Designing a minibinder against YbeY

The target is the bacterial rRNA maturation RNase YbeY: MIQIEIVADAKFPFDRTALRIHLTKVLVKYKLVDDVEIDVQVVGGRKMSELHKIYMELPGPTDVLSFPLNDPADDRPFISSPDGILRLGDIVVCYSEAVTQALEKQCKVDSQIQFLAEHGLMHLLGFHHE

The starting design is a helical minibinder of 78 residues: MSLLDRFREVFREIRRMLRRGGRLDKREILRPYKRLQKARKELMREAARDDEEVREAFREMKKSHRLFYPLWRRFREQ

The site has three parts. Target strands present E5, E37, D39, Q41, F67 and D90, and a target helix presents K47, E50, L51, K53, I54 and Y55. Target loops supply L69, N70 and a stretch from I79 through P82 to R87. The binder faces them with its second and third helices and the loop between the two.

All structures and binding effects described here come from computer models, not from experiments. Each trial is made from and compared with the baseline, the best design so far. Mutations are always in the binder, and target residues are marked as such.

Trial 1. What does R40L do in the second helix?

Prediction: Modelled affinity is far lower. R40 forms salt bridges with target D39 and D90 and rests against target L69. With leucine, the model cannot place the binder reliably. A likely reason is that a hydrocarbon side chain offers these acidic groups neither charge nor hydrogen bonds.

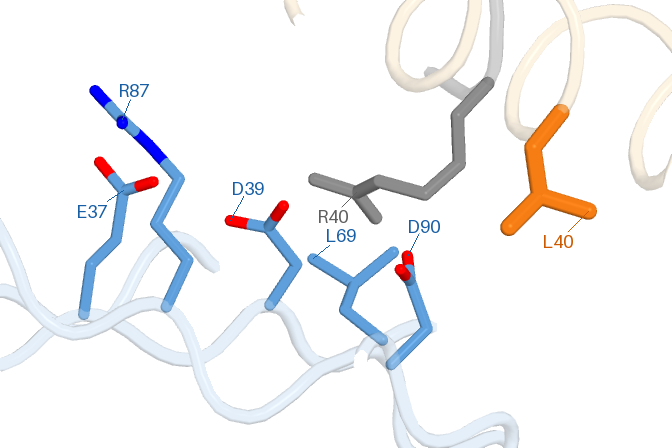
R40L near target D39, L69 and D90, with the old side chain gray, the new one orange and target residues blue. The close-ups each come from a single predicted structure, whose polar contacts are dashed; a bond that most other predictions lack is treated as absent in the text.

Trial 2. How does Y69L, in the third helix, fare?

Prediction: The design is predicted to bind better and becomes the baseline. Neither tyrosine nor leucine keeps a steady hold on the target here, so direct contacts do not explain the gain. Elsewhere, binder R55 gains a salt bridge with target E57, while binder D50 loses one with target K53.

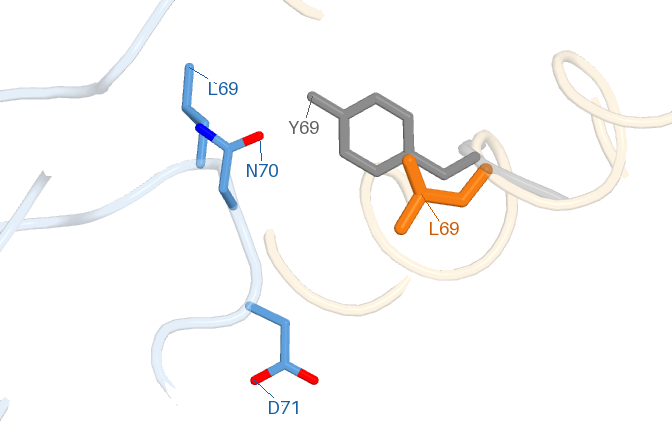
Y69L beside target L69, N70 and D71.

Trial 3. What happens when L30D, R40D and R55L are combined?

Prediction: The combination is computed to be highly unfavorable. No dependable binding mode emerges. In the baseline, L30 lies against target P82 and D83, R40 pairs with target D39 and D90, and R55 pairs with target E57. Both new aspartates would face acidic groups, and leucine cannot form a salt bridge, so any of the mutations could contribute.

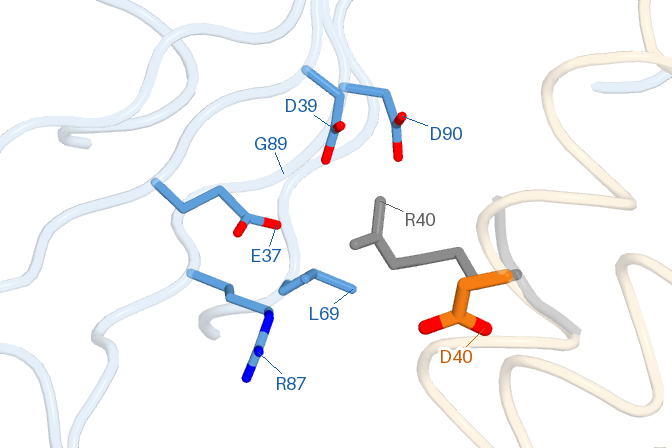
R40D near target D39 and D90, with the variant laid onto the earlier pose.

Trial 4. What is the effect of Y33H in the second helix?

Prediction: The modelled interaction gets much weaker. Y33 lies along target S81, P82, D83 and R87, with hydrogen bonds to the serine and the arginine. Histidine keeps the bond to target R87 but loses the one to target S81 and covers less of the loop. Tyrosine's longer reach and larger ring probably suit this surface better.

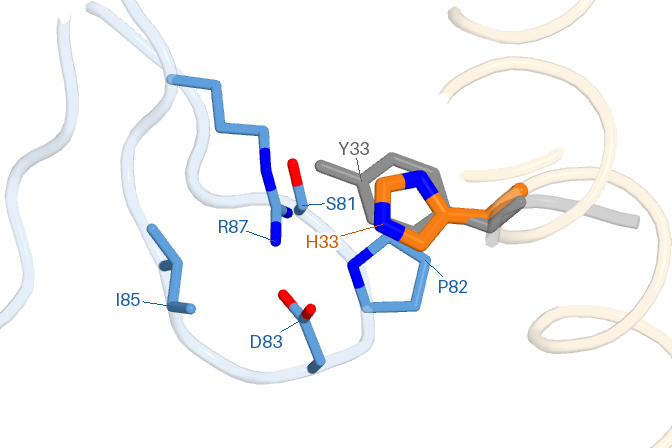
Y33H beside target S81, P82, D83 and R87.

Trial 5. What do Q37D and R76L do together?

Prediction: Computed affinity is about the same, and the baseline stays. Q37 rests on target R87. Aspartate adds a salt bridge to that arginine but also sits near the like charge of target E37, and the effects may cancel. At binder position 76, arginine and leucine both only graze target I79.

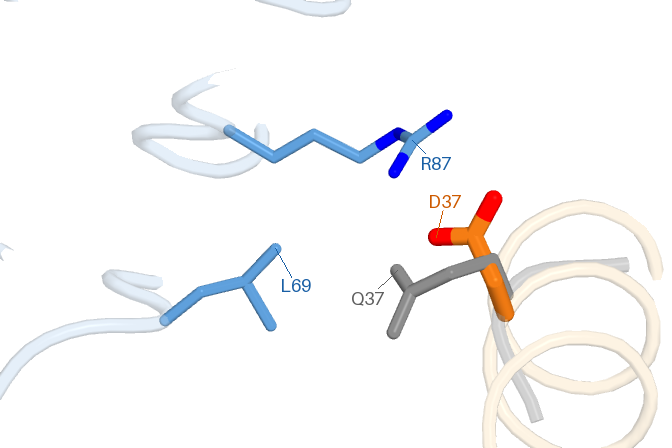
Q37D near target L69 and R87.

Trial 6. How about D50N, in the connecting loop, with R76K?

Prediction: The modelled interaction hardly changes, so the baseline is kept. Like aspartate, N50 has a backbone hydrogen bond to target E50 and touches target I54, though it no longer rests on target K53. This suggests the negative charge is dispensable. K76 keeps the positive charge and stays at the fringe, near target S80.

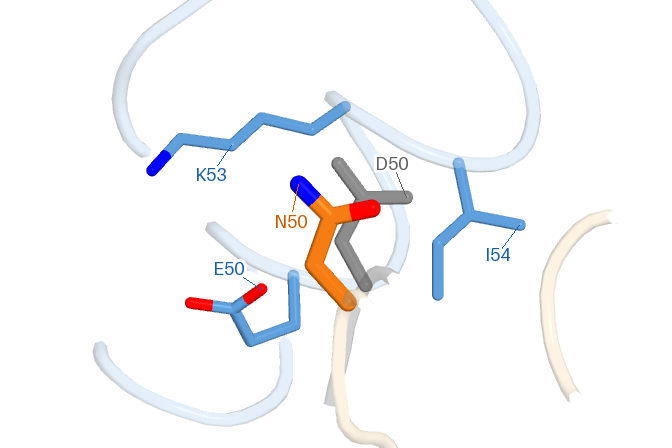
D50N beside target E50, K53 and I54.

Trial 7. What does H65N do in the third helix?

Prediction: This design is predicted to bind worse. The H65 ring sits against target L69, which the smaller asparagine only brushes. The binder also loses the bonds from D50 to target E50 and from R55 to target E57. In this setting, the cost may come from looser packing, those distant losses, or both.

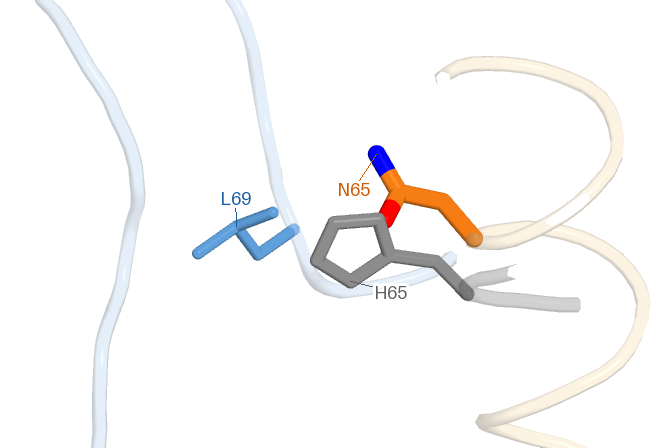
H65N next to target L69.

Trial 8. What follows from E46H, K62I and W72F together?

Prediction: Computed affinity increases, and all three mutations enter the baseline. F72 gives up tryptophan's hydrogen bond to the backbone of target S80, but its nonpolar ring reaches target I79 as well as S80, S81 and P82. I62 touches target Y55 more lightly than lysine does, and position 46 has no lasting contact either way. Binder H65 also gains a hydrogen bond to the backbone of target L69. No single mutation can be given the credit.

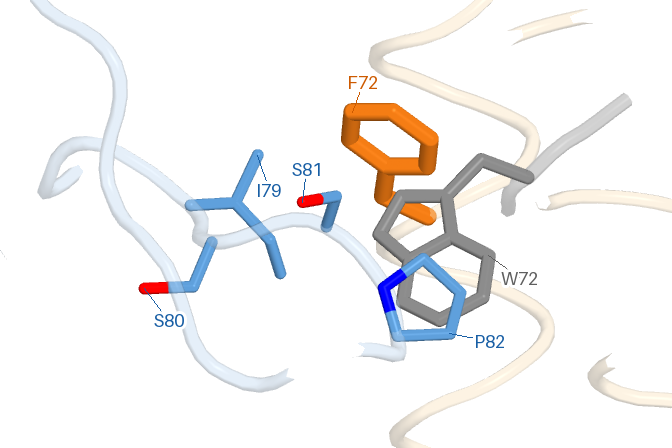
W72F beside target I79, S80, S81 and P82.

Trial 9. What does H65I do?

Prediction: Modelled binding is essentially unchanged, and the baseline stands. Isoleucine cannot make histidine's hydrogen bond to the backbone of target L69, but it still nestles against that leucine. Nonpolar contact appears to be an adequate substitute here.

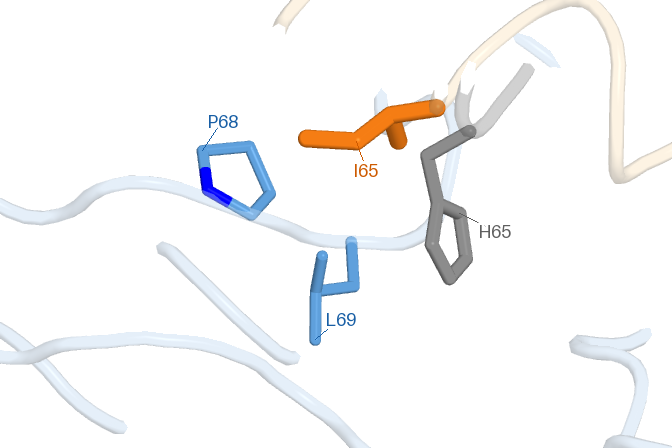
H65I next to target P68 and L69.

Trial 10. How does the set H65N, L69Y and F72W fare?

Prediction: Computed affinity decreases sharply. N65 loses histidine's hydrogen bond and most of its contact with target L69. Binder position 69 moves from target I79 to the target stretch from L69 to P72, where tyrosine bonds to the backbone. W72 regains its bond to target S80 but leaves target I79. The added hydrogen bonds may not repay the lost nonpolar packing, though the mutations cannot be judged separately.

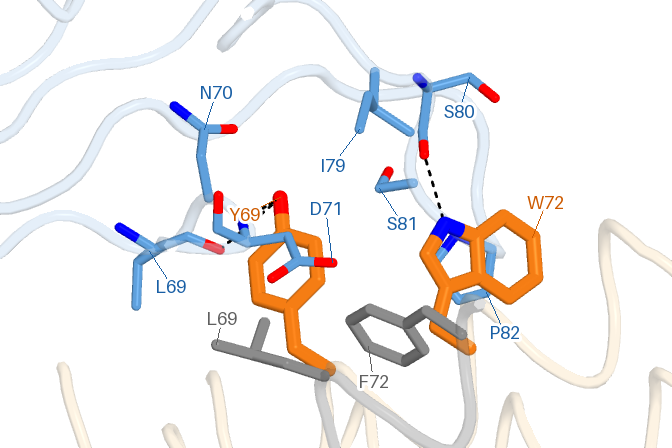
F72W and L69Y near target L69 to D71 and I79 to P82, with the old binder laid onto the new pose.

Trial 11. What is the effect of R55Y in the third helix?

Prediction: The mutation is computed to be strongly unfavorable. R55 leans on target I54 and forms a salt bridge with target E57. Tyrosine instead lies against target K47, E50 and I54, and binder D50 loses its contacts with the last two. Beyond removing the charge, the rigid ring may displace the binder's loop from the target helix.

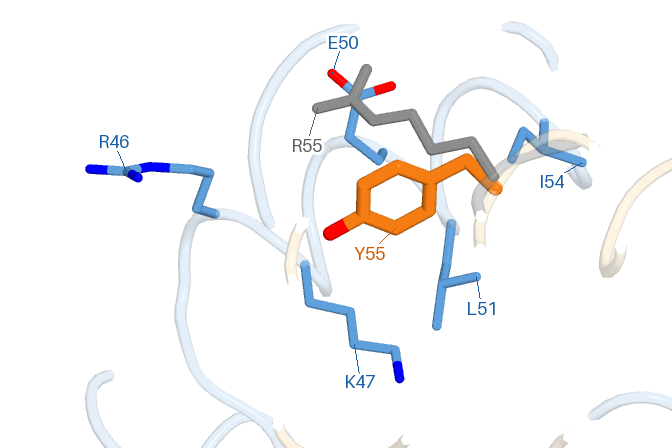
R55Y near target K47, E50 and I54, with the old binder laid onto the new pose.

Trial 12. What happens with I29E and R76S?

Prediction: Modelled affinity is much lower. In the baseline, I29 touches target P82 and binder R76 touches target I79, while the variant has no trustworthy placement at all. Glutamate brings a charge to a nonpolar contact, and serine has little reach. Either could be responsible.

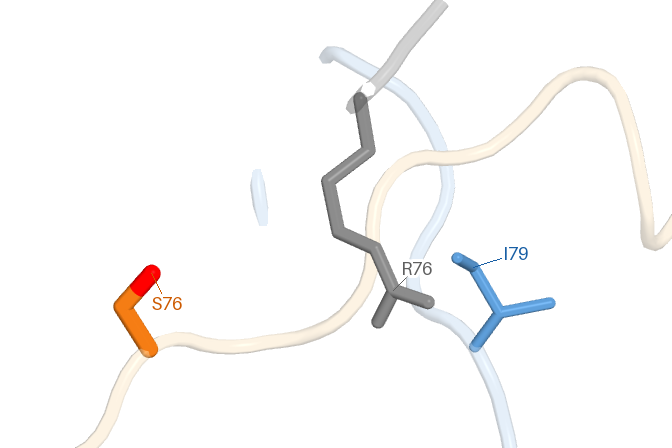
R76S near target I79, with the variant laid onto the earlier pose.

Trial 13. What do R40H and R49M do as a pair?

Prediction: Computed affinity stays about level, so neither is kept. H40 replaces arginine's salt bridges with a hydrogen bond to target D90. In the connecting loop, R49 only skims the target helix, whereas M49 settles against target E50, L51 and I54 and has a backbone hydrogen bond to that glutamate. A gain at 49 may offset a loss at 40, or histidine may simply be polar enough to serve where leucine does not.

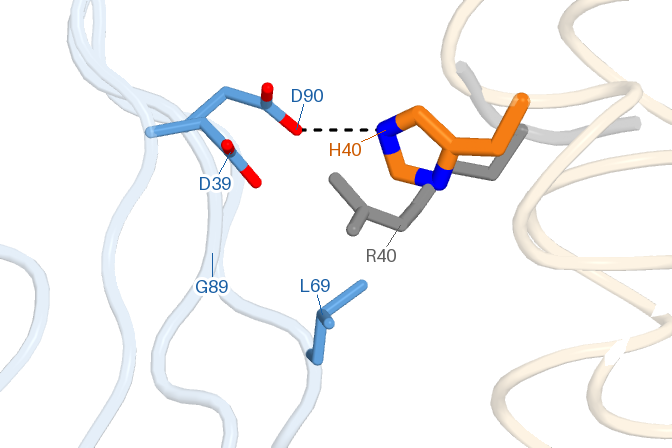
R40H near target D39, L69 and D90.

Trial 14. How do L69Y and F75L fare together?

Prediction: The design is predicted to bind far worse. Tyrosine again trades contact with target I79 for packing and hydrogen bonds at target L69 and N70. L75 still touches target P82, as phenylalanine does, but binder I29 loses that proline. The result agrees with the preference for leucine in trial 2, although the smaller side chain at 75 may share the blame.

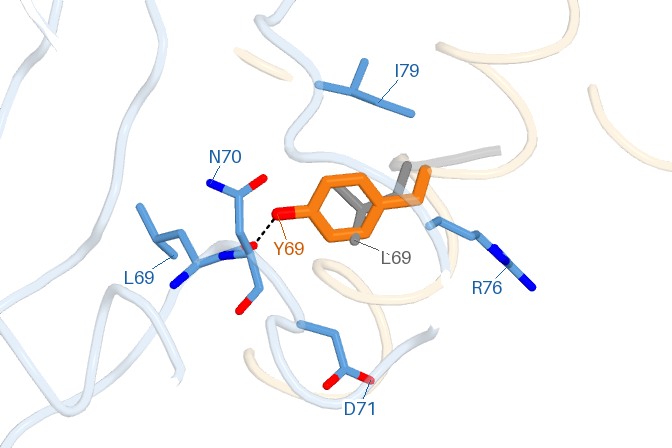
L69Y among target L69, N70, D71 and I79.

Trial 15. What do A47V and A48T do in the connecting loop?

Prediction: The modelled interaction gets weaker. Both alanines sit lightly by the target helix. V47 presses on target Q41 and L51 and has a backbone hydrogen bond to target K47, while T48 makes only glancing contacts. The binder shifts, and its M44 loses backbone hydrogen bonds with target Q41 and K47. The branched side chains may be too bulky for the original fit.

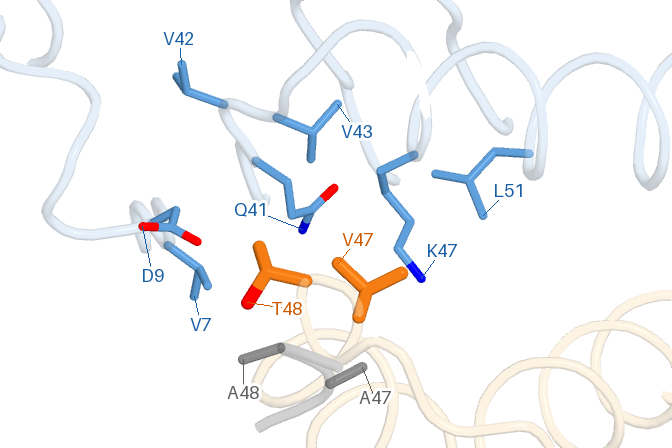
A47V and A48T near target Q41, K47 and L51, with the old binder laid onto the new pose.

Trial 16. What does F75K do near the end of the third helix?

Prediction: Computed affinity drops steeply. F75 rests on target P82, whereas lysine finds no steady partner. Nearby, binder R73 loses its bond to the backbone of target P77, and binder R76 leaves target I79. A flexible, charged side chain is probably a poor replacement for an aromatic ring against proline.

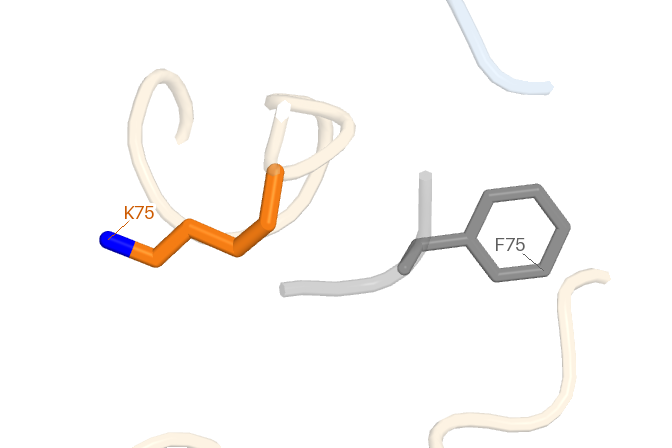
F75K, with the old binder laid onto the new pose.

Trial 17. What is the effect of I29M in the second helix?

Prediction: Modelled affinity is lower. Both side chains touch target P82, and the only contact lost is between binder F72 and target S80, which explains little. Isoleucine's compact, branched shape may fit better than the more flexible methionine.

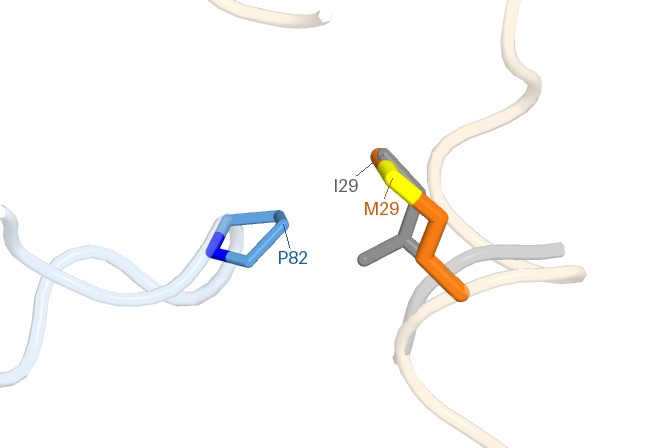
I29M next to target P82.

Trial 18. How does K41R fare in the second helix?

Prediction: There is no clear change in computed affinity, and the baseline remains. Lysine forms a salt bridge with target E5, while arginine pairs with target E37 and D39. This acidic patch seems to accept either positive side chain.

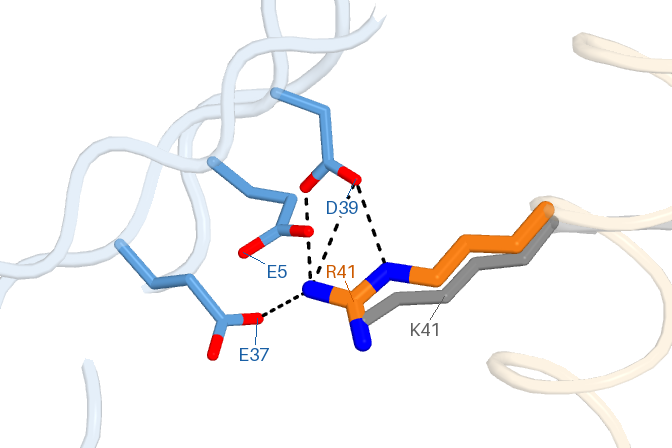
K41R facing target E5, E37 and D39.

Trial 19. What happens when D50A is combined with H65N?

Prediction: The pair is computed to be favorable and becomes the baseline. A50 keeps the backbone hydrogen bond to target E50 and the packing on target K53 and I54, without putting a negative charge beside that glutamate. N65 loses histidine's hydrogen bond but stays against target L69. H65N alone is unfavorable in trial 7, which makes D50A a plausible source of the gain. However, the baseline has changed since then, and D50A is not tried alone.

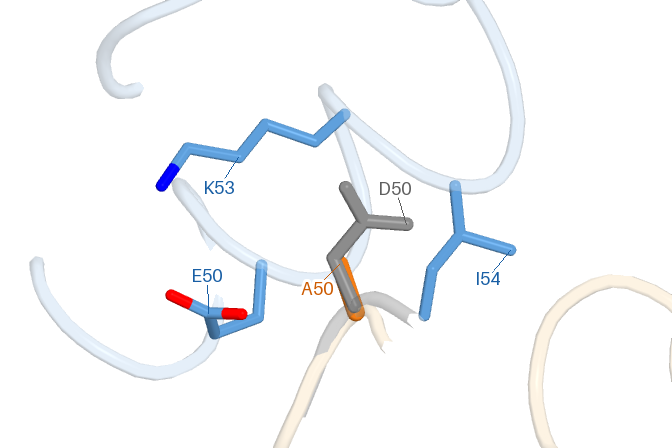
D50A beside target E50, K53 and I54.

The best design overall carries E46H, D50A, K62I, H65N, Y69L and W72F. It is predicted to bind far better than the starting design, and its interface is modelled with confidence.

Its sequence is: MSLLDRFREVFREIRRMLRRGGRLDKREILRPYKRLQKARKELMRHAARADEEVREAFREMIKSNRLFLPLFRRFREQ

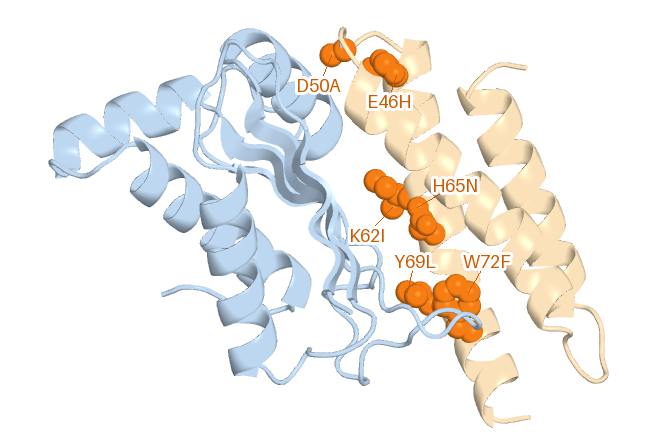
The final complex, with the target pale blue, the binder pale orange and side chains that differ from the start as orange spheres.

The predictions favor a binder that surrounds the target's P82 loop with nonpolar and aromatic side chains. Binder I29, L30, F72 and F75 gather at that proline, and Y33 lies along target S81 and R87. Single mutations support isoleucine at 29, tyrosine at 33 and phenylalanine at 75. Leucine is favored over tyrosine at binder position 69, even where tyrosine makes more contacts.

Facing the target's acidic strands, the predictions favor positive or hydrogen-bond-donating side chains. Binder R40 pairs with target D39 and D90, with histidine tolerated alongside R49M, and either lysine or arginine serves at 41. At the target helix, the favored design uses backbone hydrogen bonds from binder M44, R45 and A50, puts F58 against target I54 and F67, and keeps arginine at 55. Binder position 65 touches target L69 and accepts several side chains, depending on the rest of the design.

The changes to avoid, on these predictions, are a nonpolar or acidic residue at 40, new charges against target P82, a shorter ring at 33, tyrosine at 55, and added bulk at 47 and 48 together.